# Side chains at the interface of a nanobody and SRP19

The target was the signal recognition particle 19 kDa protein (SRP19) from Methanopyri, an RNA-binding component of the machinery that directs proteins to membranes.

Target sequence: MAETPTVKLKGKDRIVVWPAYFDADRSRSEGRKVPKRLAVRNPRLTELRHIAEKLGLNPKVQRDKRYPKRWWDDKGRLIVDKVESKRKTLLMIAEKLKERRES

The binder was a 117-residue nanobody, numbered here sequentially rather than by an antibody scheme.

Starting sequence: DVQLVESGGGVVQPGGSLRLSCVASGYTVSIFSHGWYRQAPGKEREKVAHIYLNGSTDYADSAKGRFTISRDESKNTVYLQMNSLRPEDTAAYYCRALDYDTGRTYWGQGTLVTVSS

The predicted pose of the binder on its target:
Amino acid sequence: MAETPTVKLKGKDRIVVWPAYFDADRSRSEGRKVPKRLAVRNPRLTELRHIAEKLGLNPKVQRDKRYPKRWWDDKGRLIVDKVESKRKTLLMIAEKLKERRES
Amino acid sequence: DVQLVESGGGVVQPGGSLRLSCVASGYTVSIFSHGWYRQAPGKEREKVAHIYLNGSTDYADSAKGRFTISRDESKNTVYLQMNSLRPEDTAAYYCRALDYDTGRTYWGQGTLVTVSS
């Protein structure tokens, strides 16, 4: 069994990733940051974490602790490693998210 | 303009190997993601392998351990090395590129792989 090499981008910037960035039901002014054809309905924080892990982006989940009883509201964000730019990193995530949803 | 040209398909016996090539023009392969897809007669096109900007790869379960996607920036080419080929691998194989700047997807015209005894 081959271990996946850890490509650490030591000293590289990290970026904030919000689920709204990928939400097909939002306009860009409402927070979507990827093209609609790469967006999905109701993107979930846990789904995005899994995808970022598979992409080797070392995700860290930051949930909104002020609202612990809002079980229906998947509020929170990820912190992930940046790959060249925030836009390219978001598009990598969007590509894998869209593929997973359509499989 | 962006163009993708596949080659390397052919007829091979079960257990054999082929290396598919996808030569890109109009962009540098290091700035797009790439994948190989296949479509057998009467079936939907399915992902075989994918390579992301940072070098991370994905493989379909049917391809794991047998196929390897790679890219060579000096030749502006994406490869699919296919080993231990089976009759079920018979399909048209397509190269796909995603432009991270626009989100647009580009496809090649395909190359035919036939695995038969």
């Amino acid at each position: 069994m081959a271990e996946t090499p850890t490509v650490k981008l030591k000293g590289k910037d990290r970026i904030v990733v919000w689920p709204a960035y990928f939400d097909a039901d939002r306009s860009r002014s409402e927070g979507r940051k990827v093209p609609k054809r790469l967006a999905v309905r109701n993107p979930r924080l846990t789904e995005l974490r899994h995808i970022a892990e598979k992409l080797g982006l070392n995700p860290k989940v930051q949930r909104d602790k002020r609202y612990p009883k809002r079980w229906w509201d998947d509020k929170g964000r990820l912190i992930v490693d940046k790959v060249e730019s925030k836009r390219k990193t978001l598009l990598m995530i969007a590509e894998k998210l869209k593929e997973r949803r359509e499989s | 303009d962006v163009q993708l040209v596949e080659s390397g398909g052919g007829v091979v016996q079960p257990g054999g190997s082929l290396r598919l090539s996808c030569v890109a023009s109009g962009y540098t392969v290091s700035i797009f993601s790439h994948g190989w897809y296949r479509q057998a007669p009467g079936k939907e096109r399915e992902k075989v392998a994918h390579i992301y900007l940072n070098g991370s790869t994905d493989y379909a379960d049917s391809a794991k351990g047998r196929f390897t996607i790679s890219r060579d920036e000096s030749k502006n080419t994406v490869y699919l090395q296919m080993n231990s080929l089976r009759p079920e691998d018979t399909a048209a194989y397509y190269c796909r590129a995603l432009d991270y700047d626009t989100g647009r997807t580009y496809w090649g015209q395909g190359t035919l792989v036939t695995v038969s005894s």

The site comprised the target's helical residues K54, L55, R87, K88, L91, M92, E95, K96 and E99, with loop residues P35, R37, L38, L57, V83 and E84. All structures and binding outcomes were computed, and none was measured. Each trial made one or more swaps in the best binder so far, termed the parent.

## CDR3 and the target's P35 loop

The G103L variant was predicted to bind far more tightly than the starting design. The glycine had offered only a backbone hydrogen bond to the target's R37. Leucine kept that bond and packed against the target's P35 and L91, probably covering exposed nonpolar surface. The binder's Y100 also gained contacts with the target's R87 and K88. This variant became the parent.

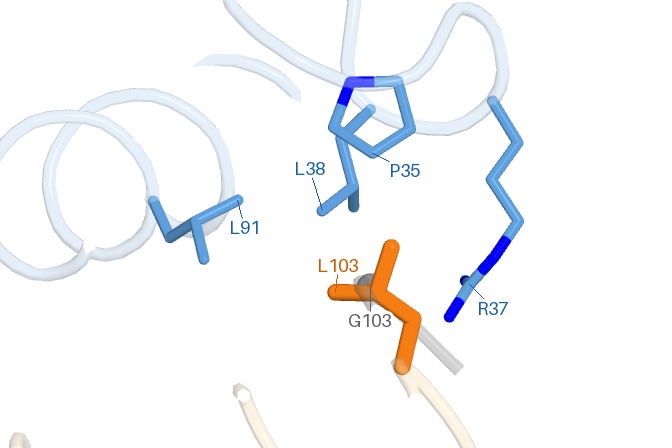
G103L beside the target's P35, R37, L38 and L91, with the old residue gray, the new orange and the target's residues blue. Dashes in these pictures mark polar contacts in a single prediction; the text follows the consensus of the predictions, so the two can differ.

## The CDR2 face

Following Y52D, the complex showed greatly impaired predicted binding. The tyrosine had rested on the target's L55 and K96, whereas aspartate lay against M92 and near the like-charged E95. Lost packing and repulsion probably both contributed, and the binder's S33 no longer hydrogen-bonded to E95.

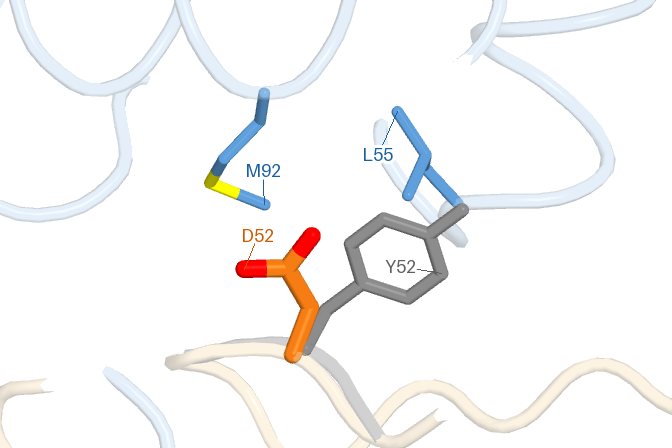
Y52D near the target's L55 and M92, with the old binder laid onto the new pose.

One would expect L53G/N54G/R104N to bind much more weakly than the parent. The glycines gave up nearly all packing on the target's V83, K88 and M92, along with a hydrogen bond to its L55 backbone, while N104 only grazed R37. Stripping CDR2 was a plausible cause, though no swap was isolated.

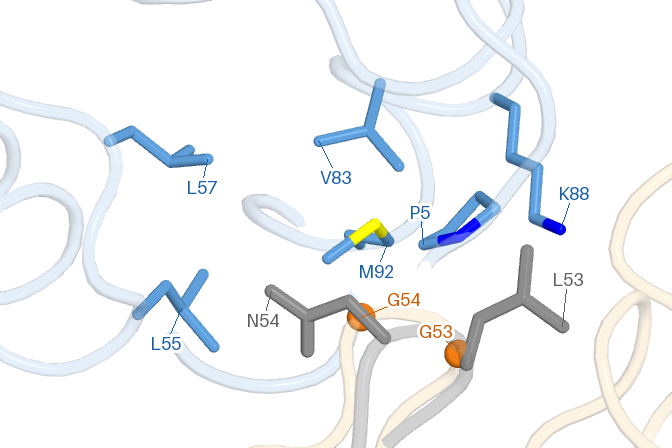
L53G and N54G with the target's L55, V83, K88 and M92.

The S56V variant was predicted to bind about as well as the parent, which was retained. Valine lost the serine's hydrogen bond to the target's L55 backbone but still packed on that residue, suggesting that the bond was dispensable.

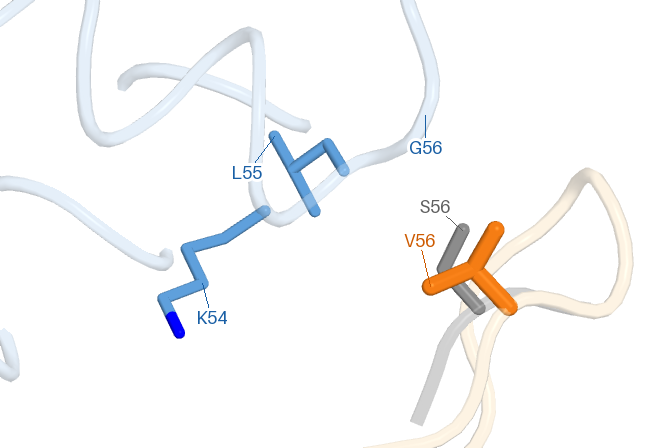
S56V beside the target's K54, L55 and G56.

Following L53Y/S56H, modelled binding was impaired. Y53 gained a hydrogen bond to the target's E84 but lost contact with M92, and H56 packed on L55 without the serine's bond. Since valine had lost that bond harmlessly, ring bulk or the lost M92 packing seemed likelier explanations.

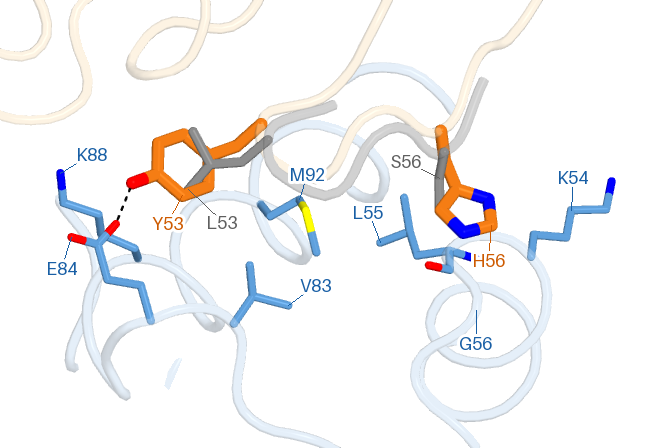
L53Y and S56H with the target's L55, V83, E84, K88 and M92.

One would expect H50T to bind about as tightly as the parent. Threonine gave up the histidine's hydrogen bond to the target's E95 and only brushed E95 and E99. The binder's Y52 gained contacts with both, perhaps compensating. The parent was kept.

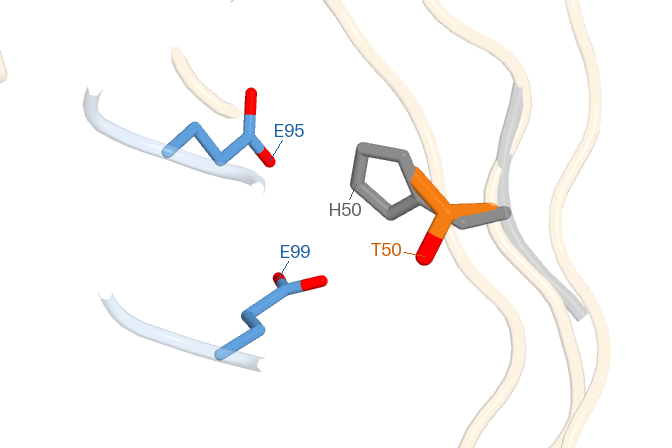
H50T near the target's E95 and E99.

## The helix from R87 to E99

The Y100W/D101N/R104Y variant was predicted to bind far less tightly than the parent, and could not be placed reliably on the target. Y100 had packed on the target's K88, L91 and M92 and hydrogen-bonded to E95, while D101 had paired with R87. Tryptophan lacks the hydroxyl and asparagine the charge, so either might have mattered. R104 had held no stable contact.

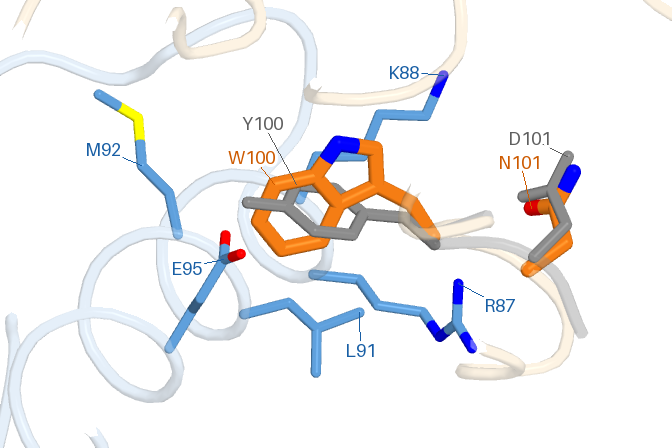
Y100W and D101N with the target's R87, K88, L91, M92 and E95.

Following L53M, predicted binding was essentially unchanged, and the swap was not kept. Methionine still packed on the target's V83 and K88, though not M92. A flexible nonpolar chain seemed tolerable here even without that contact.

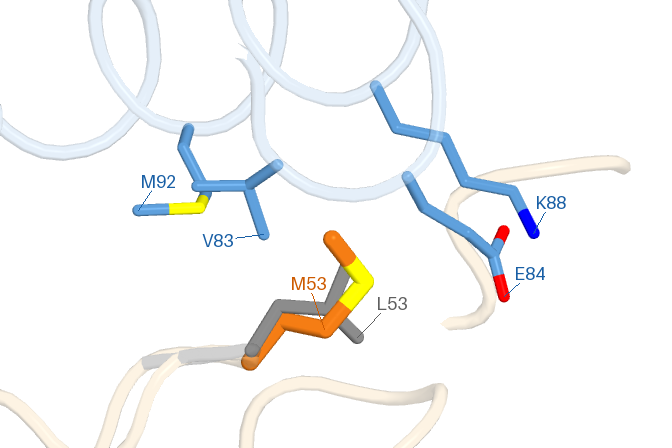
L53M among the target's V83, E84, K88 and M92.

One would expect S33R/H50K/L98N to bind much more weakly than the parent, and its binding position was uncertain. S33 and H50 had hydrogen-bonded to the target's E95, and L98 had packed on it. Positive charges might seem suited to a glutamate, but long cations could have crowded a spot already served by the binder's R96.

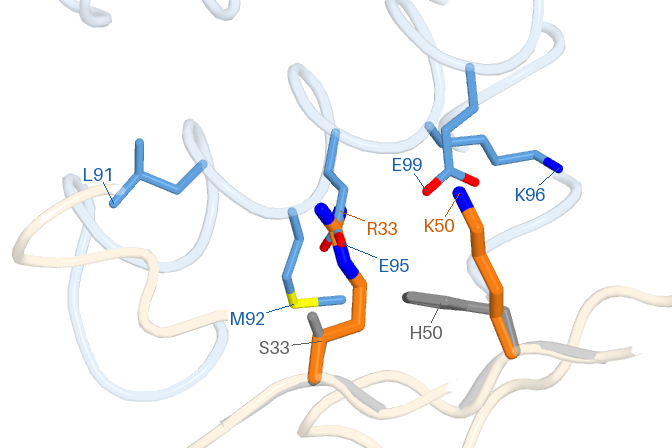
S33R and H50K near the target's E95, K96 and E99, with the variant laid onto the earlier design's pose.

## The CDR2 and CDR3 contact patches

The L53I/S56V/R104N variant was predicted to bind more tightly and became the parent. I53 kept the leucine's contacts with the target's V83, K88 and M92, V56 packed on L55, and position 104 remained without a lasting contact. The contacts did not explain the gain. S56V alone had been neutral, and neither other swap was isolated.

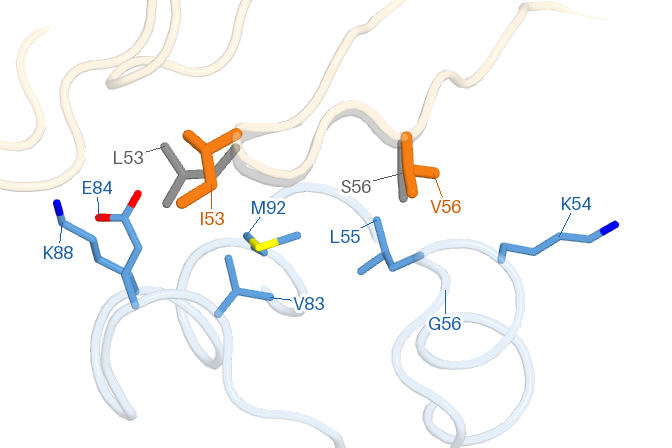
L53I and S56V with the target's L55, V83, K88 and M92.

Following L98Y/Y100H/L103I, modelled binding was severely impaired. Y98 still packed on the target's E95, but H100 retained only M92, and I103 left L91 to lie against P35, R37 and L38. The binder's S33 and H50 also lost their bonds to E95, suggesting a broadly loosened hold on the helix.

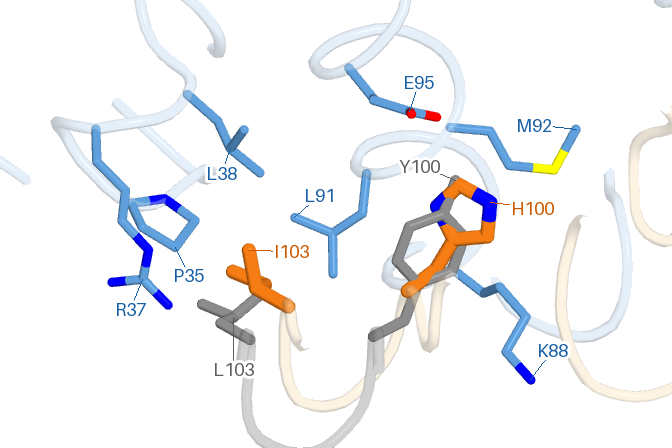
Y100H and L103I with the target's P35, R37, L38, L91, M92 and E95.

One would expect Y52E/L98Y/Y100W to bind far more weakly than the parent. No dependable complex emerged, so new contacts could not be assigned. Glutamate replaced a ring that had covered the target's L55, M92 and K96, and may have repelled E95, while the two enlarged CDR3 residues may have fitted poorly.

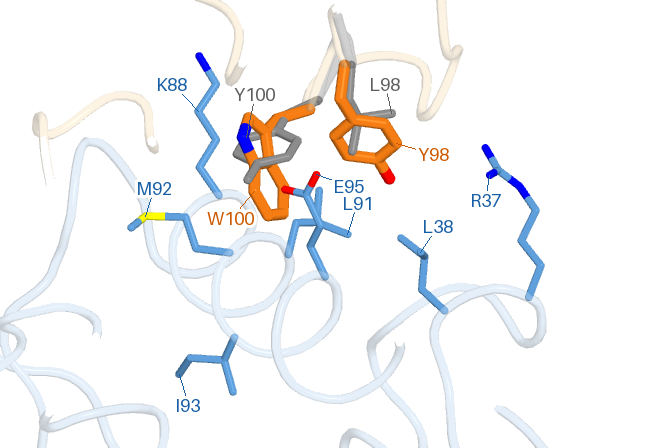
L98Y and Y100W near the target's L91, M92 and E95, with the variant laid onto the earlier design's pose.

The N54V/R96K/Y100A variant was predicted to bind much less tightly, again without a reliable placement. Valine could not make the asparagine's side-chain hydrogen bonds, lysine altered a salt-bridge partner of the target's E95, and alanine removed the ring spanning K88, L91 and M92. These effects could not be separated.

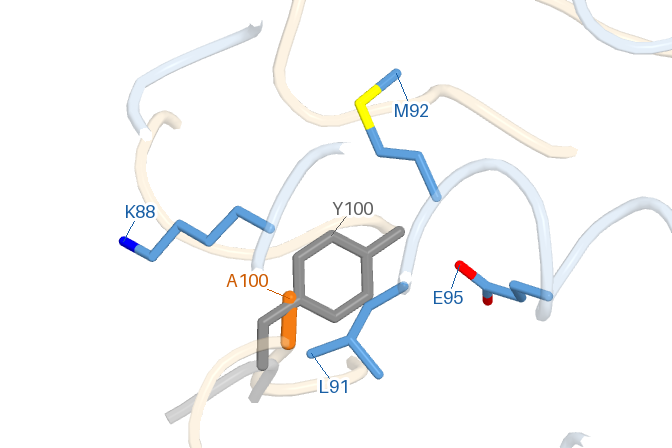
Y100A near the target's K88, L91, M92 and E95, with the variant laid onto the earlier design's pose.

Following L98I/D101S, predicted binding was impaired. Isoleucine scarcely reached the target's E95, on which leucine had packed, and serine lost the aspartate's salt bridge and backbone hydrogen bond to R87. Either loss could have contributed.

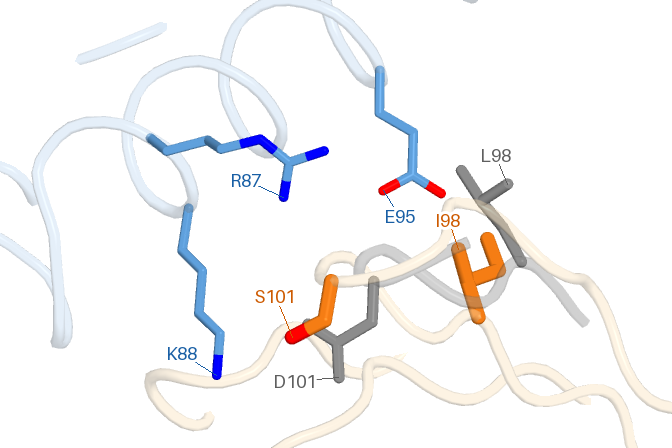
L98I and D101S with the target's R87, K88 and E95.

One would expect S33G/Y52M/Y100W to bind far more weakly than the parent, with its position on the target unresolved. The swaps removed the two hydroxyls that had been positioned to bond to the target's E95 and replaced both tyrosines lying on M92, plausibly undermining the centre of the interface.

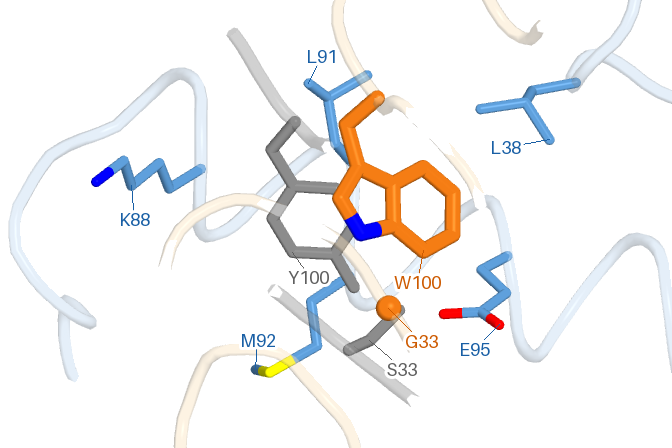
S33G and Y100W with the target's K88, L91, M92 and E95.

The I53W variant was predicted to bind much less tightly than the parent. Tryptophan kept the isoleucine's partners and added the target's E84, but the binder's N54 lost contact with V83, and its Y100 with K88. The large ring apparently disturbed its neighbours, so touching more of the target brought no benefit.

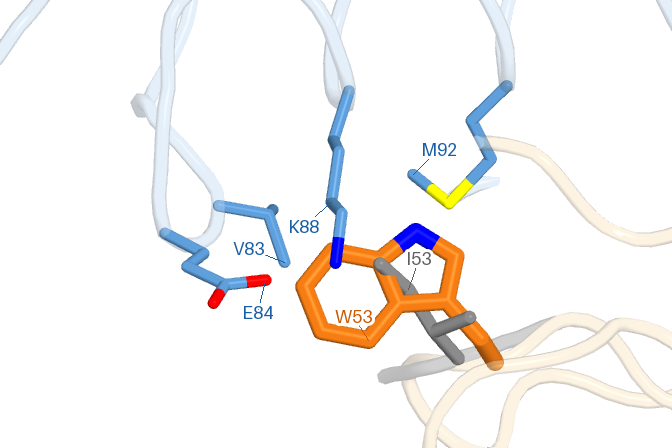
I53W among the target's V83, E84, K88 and M92.

## CDR1 and the interface margins

Following S33Y/Y52F/L98Y, modelled binding was greatly impaired and no trustworthy arrangement was found. Tyrosines replaced two smaller residues that had contacted the target's E95, possibly crowding it. Phenylalanine preserved the ring at position 52, but its own effect remained unknown.

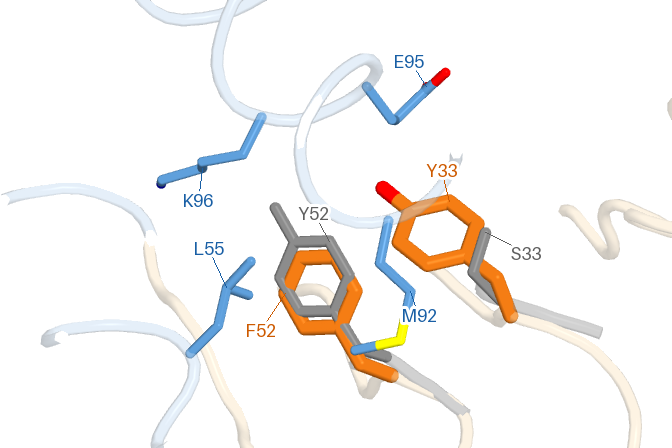
S33Y and Y52F with the target's L55, M92, E95 and K96.

One would expect I31S/F32A to bind more tightly, and it became the parent. Neither position contacted the target steadily before or after. The binder's Y52 gained packing on the target's E95, while its D101 lost both interactions with R87. These contacts did not readily explain the gain, which may have arisen indirectly through the shape of CDR1.

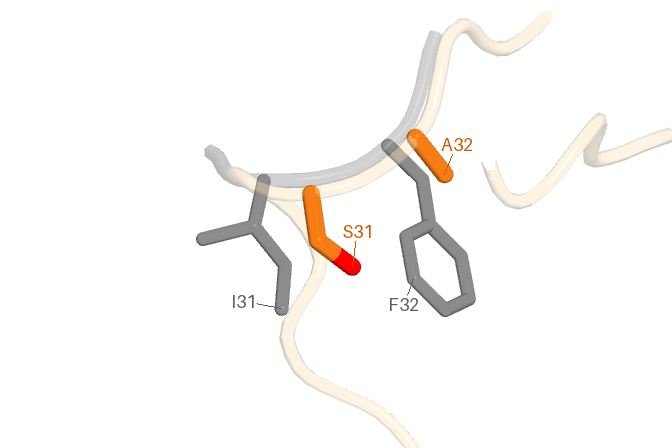
I31S and F32A, with no target residue close enough to be drawn.

The V56G/L103A variant was predicted to bind far less tightly than the parent. Glycine lost contact with the target's L55, and alanine kept the backbone bond to R37 but no longer packed on P35 and L91. This agreed with the earlier benefit of L103, although V56G may have shared responsibility.

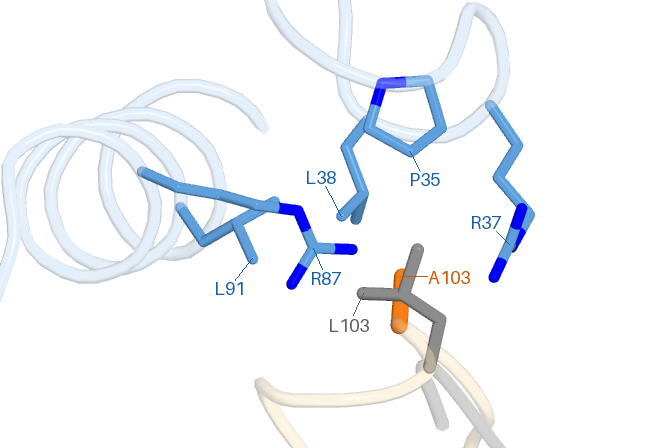
L103A with the target's P35, R37, L38, R87 and L91.

## The interface as a whole

The best design carried G103L, L53I/S56V/R104N and I31S/F32A. It was predicted to bind far more tightly than the starting nanobody, through a confidently modelled interface.

Final sequence: DVQLVESGGGVVQPGGSLRLSCVASGYTVSSASHGWYRQAPGKEREKVAHIYINGVTDYADSAKGRFTISRDESKNTVYLQMNSLRPEDTAAYYCRALDYDTLNTYWGQGTLVTVSS

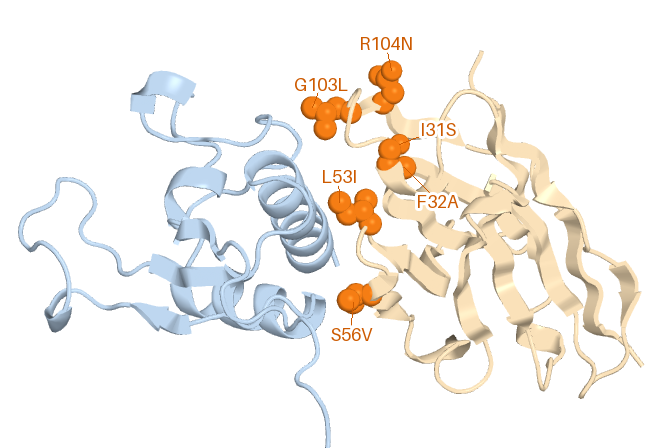
The final complex, with the target pale blue, the binder pale orange and side chains differing from the start shown as orange spheres.

The predictions favored nonpolar cover along the target's helix and adjoining loops. The clearest case was leucine at binder position 103, against the target's P35 and L91. Tyrosine was favored at 52, over L55, M92 and K96, and at 100, across K88, L91 and M92. Every variant replacing Y100 fared much worse, though always alongside other swaps. Position 53 suited a medium aliphatic chain facing V83 and K88, and 56 accepted serine or valine beside L55.

Among polar contacts, the best model surrounded the target's E95 with the binder's S33, H50, R96 and Y100, with L98 packed alongside, although the H50 bond appeared dispensable. The binder's N54 bonded to the target's L55 backbone, and the binder's D58, D101 and K47 paired with the target's K96, K88 and E99, respectively. Away from the contacts, the small S31 and A32 were favored together.

The predictions disfavored an acid at binder position 52 and large rings at 53. On the weaker evidence of combined swaps, they also argued against bulky residues crowding the target's E95 and against trimming the side chains that covered its nonpolar patches.